# Interface mutations in a minibinder against OsmC

The target was the stress-induced protein OsmC.

Target sequence: MTSKITYNGNLRTTCEHIKSGNTFITDAPTDNNGKGEAFSPTDTVVTALASCMLTVMGIKADQLNVDMINATAEVVKIMASNPRRISKIDMVIKLPKSYDEKTKSILEHTANTCPVHFSLHPDIEKNISFVYG

Starting binder sequence: SRLVRELRRLKQEQIELKEIFEGIKDEKLRKFNIKILELGIKAAEVFLNNESTDKELEFFSDEFRQSIATLRYIAKKNN

Backbone model:
């Protein structure tokens, strides 16, 4: 079992990672009857993409003996209607250093081939850019 | 060298696969997979146009083989 999700009322959930016991909460967004005081469920989807990209880049960085501690991803979720869905994800990944061209090319390729990226609906437009140092 | 020839082959394979995706009618699927192939082609060019060790060539050729296999499956499924 991966996770247990409990509806707490007031459009909030508690999500438990079973093996670790770690938890987080969700809240509906203000444009969908919520208070926007935590990640919405669709926020977690776009956040998971960024987290996946940084994670696989980190694995590759370790293999290359390069440091990417303090790398960040800034994410904008864009919704559409009919049906209500994620339509576009804009992301800027900021790396803490300027690396050589071989390192940059492989980090960008590995990020764009991460498993969450392949798992998302192909109709979602993904605009991902990388800024170094 | 043999490793350089292999990387050139993998670059060419990505170019050919990109041409296949250019014929796929689903615009979003086409754009998504072409972008991945363009990044792989660019990465291969960087390794070929710069001095690269055998270890580097072998290591990144493995990554390209895995990516190519995935994209071939996607192209076949949607063709």
């Amino acid at each position: 079992m991966t996770s247990k999700i409990t509806y707490n009322g007031n459009l909030r959930t508690t999500c438990e990672h079973i093996k670790s016991g770690n938890t987080f909460i969700t809240d509906a967004p203000t444009d969908n009857n919520g208070k926007g005081e935590a990640f919405s469920p669709t926020d977690t989807v776009v956040t998971a993409l960024a987290s996946c990209m940084l994670t696989v880049m980190g694995i590759k960085a370790d293999q290359l003996n390069v440091d990417m501690i303090n790398a960040t991803a800034e994410v904008v979720k864009i919704m559409a209607s009919n049906p209500r869905r994620i339509s576009k994800i804009d992301m800027v990944i900021k790396l803490p250093k300027s690396y050589d061209e071989k390192t940059k090319s492989i980090l960008e390729h590995t990020a764009n081939t991460c498993p969450v990226h392949f798992s998302l609906h192909p109709d979602i437009e993904k605009n991902i850019s990388f800024v170094y140092g | 060298s043999r490793l350089v020839r292999e990387l050139r082959r993998l670059k060419q394979e990505q170019i050919e696969l990109k041409e296949i995706f250019e014929g796929i009618k689903d615009e979003k699927l086409r754009k998504f997979n072409i972008k991945i192939l363009e990044l792989g082609i660019k990465a291969a060019e960087v390794f070929l146009n710069n001095e690269s060790t055998d270890k580097e060539l072998e290591f990144f050729s493995d990554e390209f083989r895995q990516s190519i296999a995935t994209l071939r499956y996607i192209a076949k499924k949607n063709n």

All structures and binding outcomes were computational predictions, and none was measured.

## 1. F32Q

The F32Q mutation, in helix 2 of the binder, made predicted binding far stronger than that of the starting design. With Phe32, the binder could not be placed reliably on the target. In the mutant, Gln32 lay against target His117 and formed a hydrogen bond with target Lys126. A flexible amide probably suited these polar neighbours better than a nonpolar ring did. This mutant became the parent.

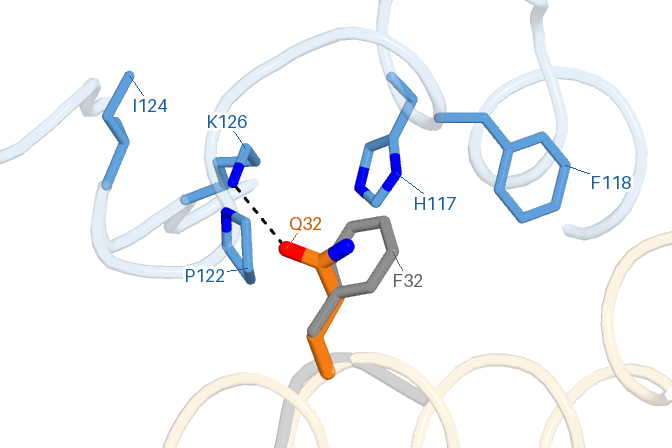
F32Q, with the old side chain in gray, the new one in orange, and target His117, Phe118, Pro122, Ile124 and Lys126 in blue. Each close-up shows one of several predicted models, with close polar atoms joined by dashes; a bond that most other predictions lack is treated as absent in the text.

## 2. F64Y

F64Y, in binder helix 3, ranked far lower than the parent. Phe64 had contacted target Ile106 and His109, whereas Tyr64 kept only His109. The surrounding packing also shifted: binder Phe60 lost target Leu64 and Ile106, Phe59 gained both, Phe47 gained Ile106, and Ala43 lost Ser105. The added hydroxyl may have been hard to accommodate in this largely nonpolar cluster. Phe64 was retained.

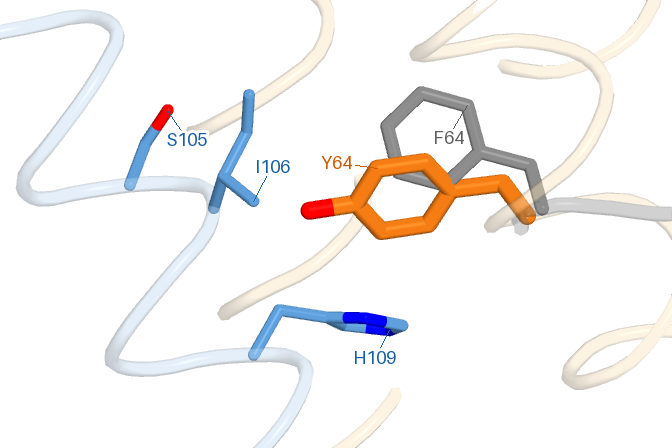
F64Y beside target Ser105, Ile106 and His109.

## 3. E56R

The charge reversal E56R, in helix 3, was predicted to destabilize the complex severely. Binder Glu56 had formed a salt bridge with target Lys102, and with Arg56 the binder no longer had a dependable modelled position. The likely cause was the replacement of an attraction by repulsion between positive side chains. The parent was unchanged.

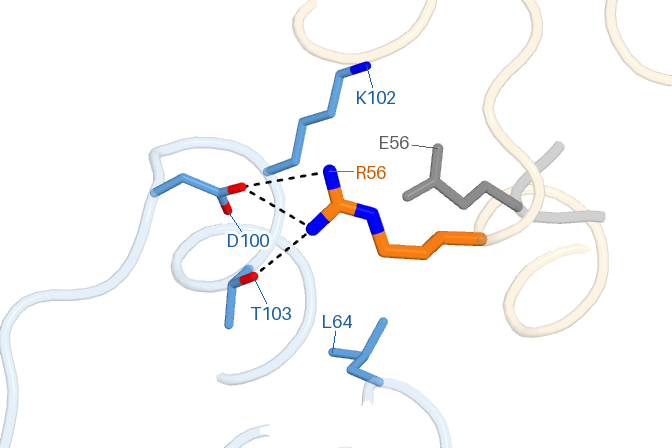
E56R with target Leu64, Asp100, Lys102 and Thr103.

## 4. N50F

Predicted binding was weaker with N50F, in the loop joining binder helices 2 and 3. Asn50 had made no consistent contact with the target, while Phe50 rested against target Lys102. That contact brought no net benefit, perhaps because a wholly nonpolar ring was poorly suited to a loop position beside a charged residue. The mutation was dropped.

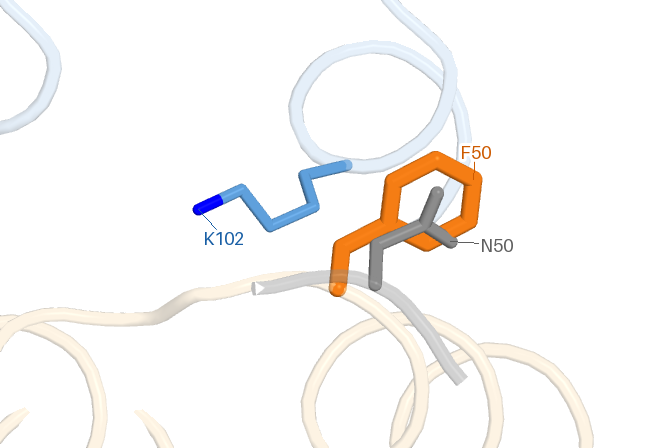
N50F next to target Lys102.

## 5. S52L

S52L, in the same loop, was predicted to be very harmful. Ser52 had only grazed target Lys102. Leu52 made fuller contact with it, but the hydrogen bond from the backbone of binder Glu51 to that lysine disappeared. The larger side chain may have displaced the lysine or altered the loop, trading a directional bond for less useful packing. The parent kept Ser52.

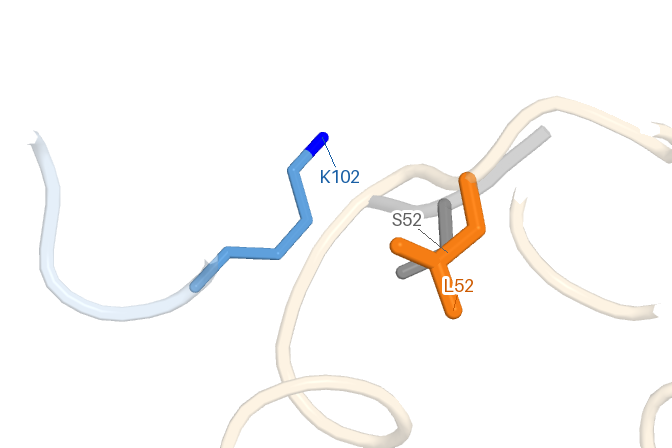
S52L alongside target Lys102.

## 6. F60V

F60V, in helix 3, ranked higher than the parent. Binder Phe60 had touched target Leu64 and Ile106. The smaller Val60 retained Ile106, and the neighbouring binder residue Phe59 took over the contact with Leu64. Removing one of two adjacent rings plausibly eased crowding while leaving this hydrophobic patch covered. The new parent carried F32Q and F60V.

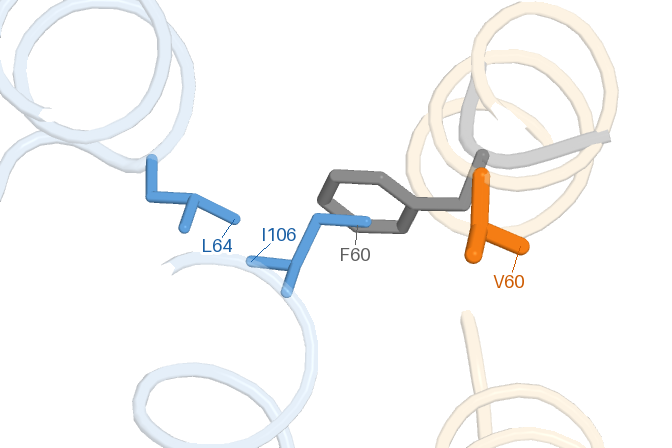
F60V with target Leu64 and Ile106.

## 7. L39R

With L39R, in helix 2, predicted binding was much weaker. Binder Leu39 had sat against target His109 and Asn112. Arg39 kept Asn112 and formed a salt bridge with target Glu108, but gave up His109. The ion pair apparently could not make up for the lost packing, possibly because charged groups must shed bound water to pair. Leu39 stayed.

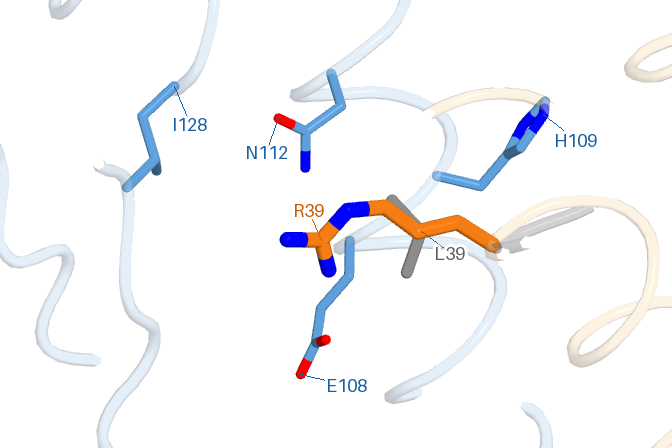
L39R among target Glu108, His109, Asn112 and Ile128.

## 8. N50H

The loop mutation N50H was predicted to be harmless, ranking about level with the parent. Asn50 had brushed target Lys102 in this parent, and His50 packed against it. Since phenylalanine here had ranked lower in the earlier parent, a polar ring seemed easier to tolerate, although neither ring turned the added contact into an advantage. N50H was not carried forward.

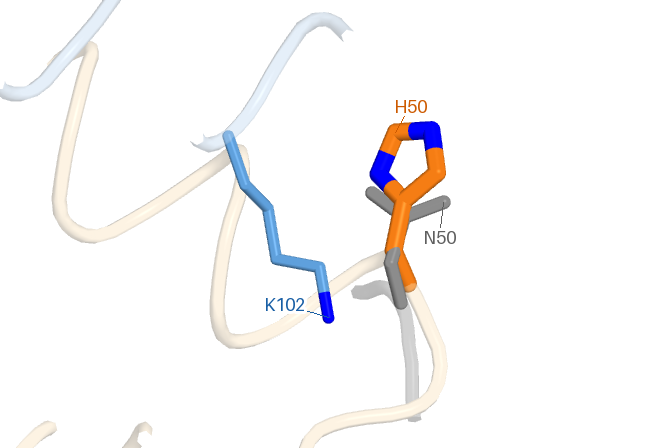
N50H beside target Lys102.

## 9. I36Y

The helix 2 mutant I36Y ranked far below the parent. Ile36 had contacted target Asn112 and Phe118. Tyr36 kept both, reached target Thr113 and His117, and hydrogen-bonded to the histidine. However, binder Gln32 lost its packing against His117, and binder Leu39 lost target His109. The bulky ring appeared to make its contacts at the expense of its neighbours, and Ile36 was retained.

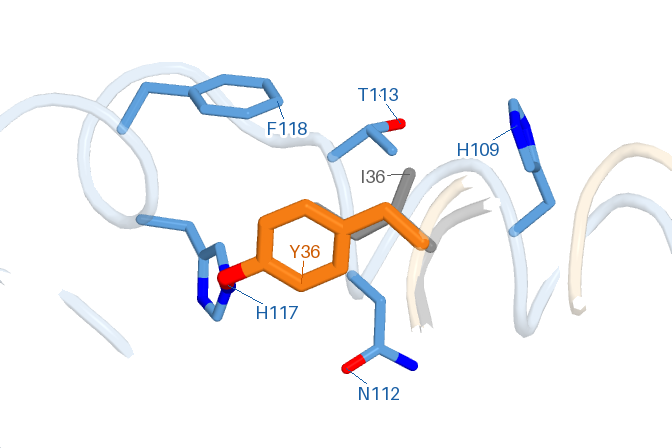
I36Y with target His109, Asn112, Thr113, His117 and Phe118.

## 10. Q32W

Q32W, also in helix 2, was predicted to destabilize the complex greatly. Trp32 touched target His117, Lys126 and Ile128, and a hydrogen bond to His117 replaced the one Gln32 had made to Lys126. Binder Ile36 gained target Thr113, but binder Leu39 and Glu63 lost target His109 and Ile106, respectively. Together with the result for Phe32, this suggested that large aromatic groups fitted the site less well than a slender amide. Gln32 remained.

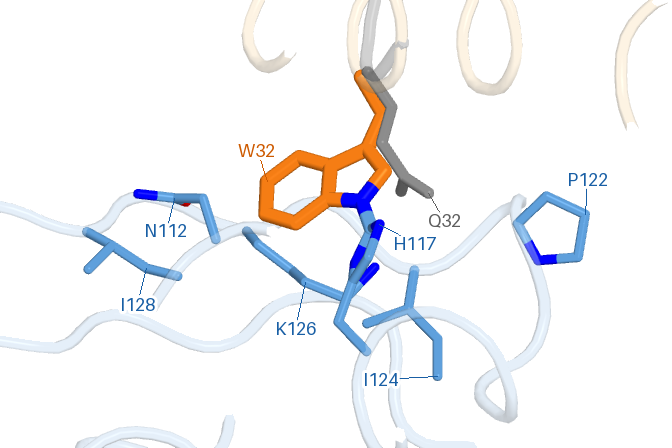
Q32W among target Asn112, His117, Pro122, Ile124, Lys126 and Ile128.

## 11. L39F

L39F, in helix 2, left predicted binding far weaker. Like Arg39, binder Phe39 contacted target Glu108 and Asn112, where leucine had contacted His109 and Asn112. Because a charged and an aromatic replacement both lost His109, the size and shape of leucine probably mattered more than hydrophobicity alone. The parent was kept.

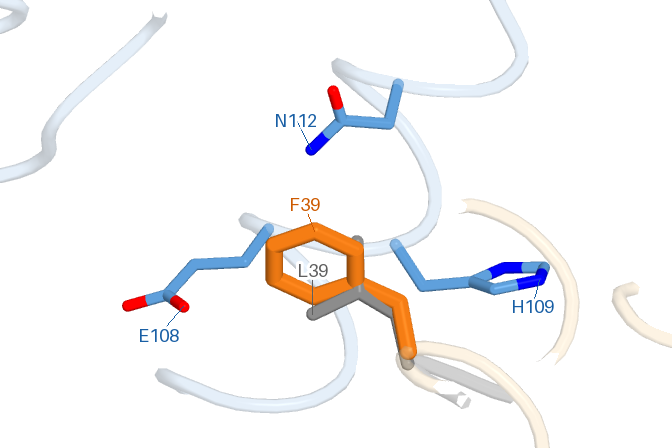
L39F next to target Glu108, His109 and Asn112.

## 12. F47H

F47H, near the end of helix 2, was predicted to be harmful. Phe47 had lain against target Lys102, and His47 touched both Lys102 and Ile106. Binder Ser67 gained a hydrogen bond to target His109, while binder Leu39 lost His109 and Glu63 lost Ile106. The more polar ring may have shifted how the helices sat on the target. The mutation was not adopted.

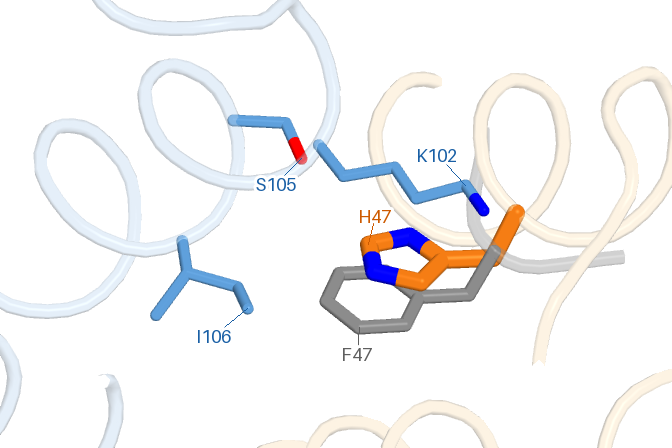
F47H with target Lys102, Ser105 and Ile106.

## 13. F59I

F59I, in helix 3, was predicted to stabilize the complex greatly. Phe59 had contacted target Lys60, Gln63, Leu64 and Ile106, and Ile59 kept all but Ile106. Binder Phe64 now reached Ile106, and binder Val46 met target Ser105. The smaller hydrophobic side chain probably let both helices settle more closely against the target. F59I joined F32Q and F60V in the parent.

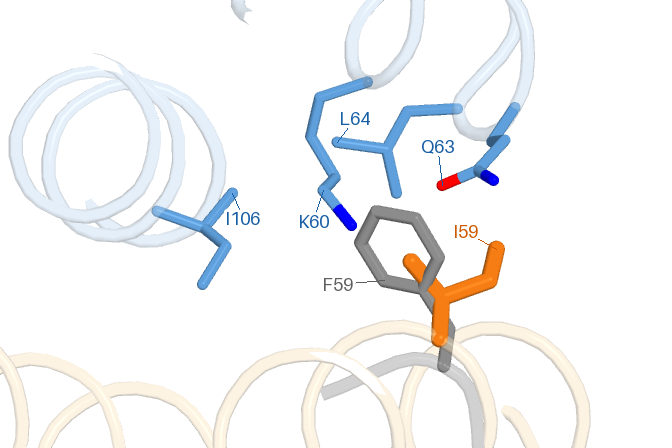
F59I beside target Lys60, Gln63, Leu64 and Ile106.

## 14. F47D

The helix 2 mutant F47D ranked lower. In this parent, Phe47 had touched target Lys102 and Ile106, whereas Asp47 contacted only Lys102 and formed no salt bridge with it. Binder Ser67 gained target Thr113, but binder Leu39 and Val46 lost target His109 and Ser105, respectively. As with histidine, a smaller, more polar residue seemed to support the packing of helix 2 less well. Phe47 was retained.

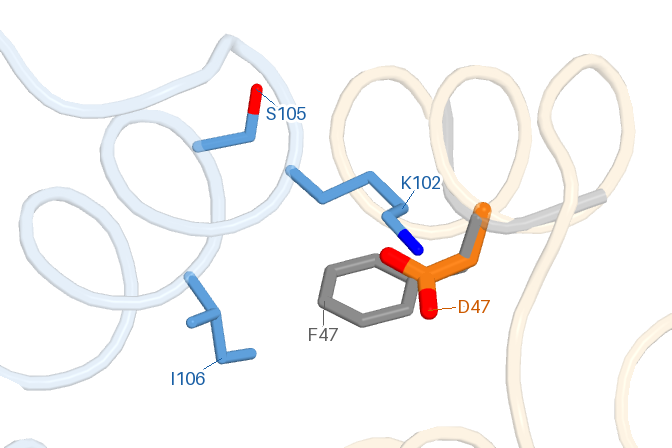
F47D alongside target Lys102, Ser105 and Ile106.

## 15. Q14L

Predicted binding was essentially unchanged by Q14L, in binder helix 1. Gln14 had made only a marginal contact with target His109, and Leu14 made no lasting contact, although binder Ile36 gained target His117. Position 14 was probably too peripheral to matter much. The parent kept Gln14.

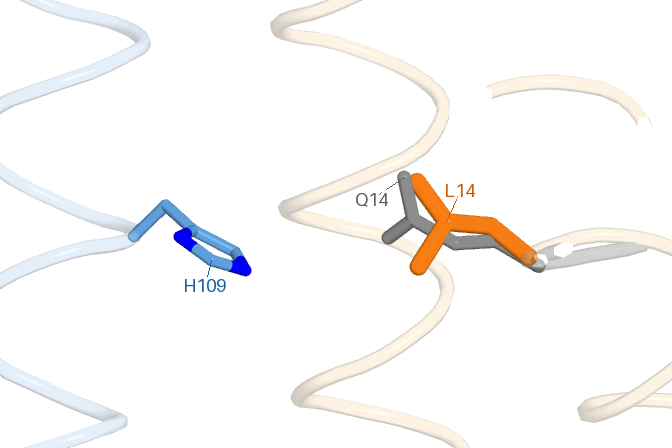
Q14L with target His109.

## 16. E51Q

The loop mutant E51Q ranked about the same as the parent. Binder Glu51 and Gln51 both hydrogen-bonded to target Lys102 through the backbone, which likely explained why the side-chain charge was dispensable. Binder Glu63 lost its packing against target Lys60 without evident cost. The mutation was not carried forward.

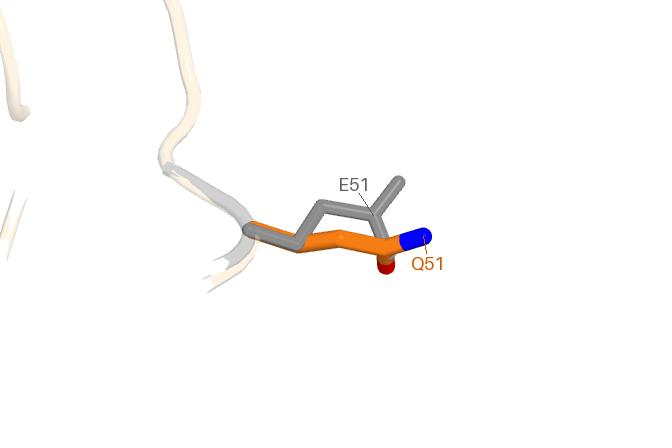
E51Q, with no target residue near enough to be drawn.

## The final design and what the predictions favored

The best design overall combined F32Q, F59I and F60V. It ranked far higher than the starting design, and its interface was predicted with confidence.

Final binder sequence: SRLVRELRRLKQEQIELKEIFEGIKDEKLRKQNIKILELGIKAAEVFLNNESTDKELEIVSDEFRQSIATLRYIAKKNN

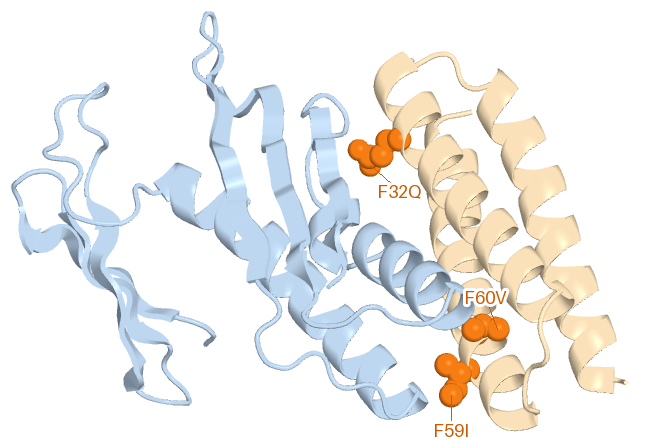
The whole final complex, with the target in pale blue, the binder in pale orange, and side chains that differ from the start as orange spheres.

The predictions favored an interface built from binder helices 2 and 3, with hydrophobic side chains of well-matched size. Compact Ile59 and Val60 suited the patch around target Leu64 and Ile106. Binder Ile36 and Leu39, facing target Phe118 and His109, were preferred to larger replacements, while positions 47 and 64 favored phenylalanine over the more polar residues tried.

Polar contacts flanked this packing. At one end, the predictions favored binder Gln32 against target His117 and Lys126. At the other, they favored an acidic residue at binder position 56 and a small Ser52, leaving target Lys102 with both its salt bridge and its hydrogen bond to the loop backbone. Binder Glu63 also formed a salt bridge with target Lys60 and hydrogen bonds with His109 and Thr110, but its contribution was not tested.

The predictions argued against large aromatic residues at binder positions 32, 36, 39, 59 and 60, arginine at 39 or 56, and bulky nonpolar groups at 50 or 52. Extra contacts from one side chain often came with weaker predicted binding when its neighbours lost theirs.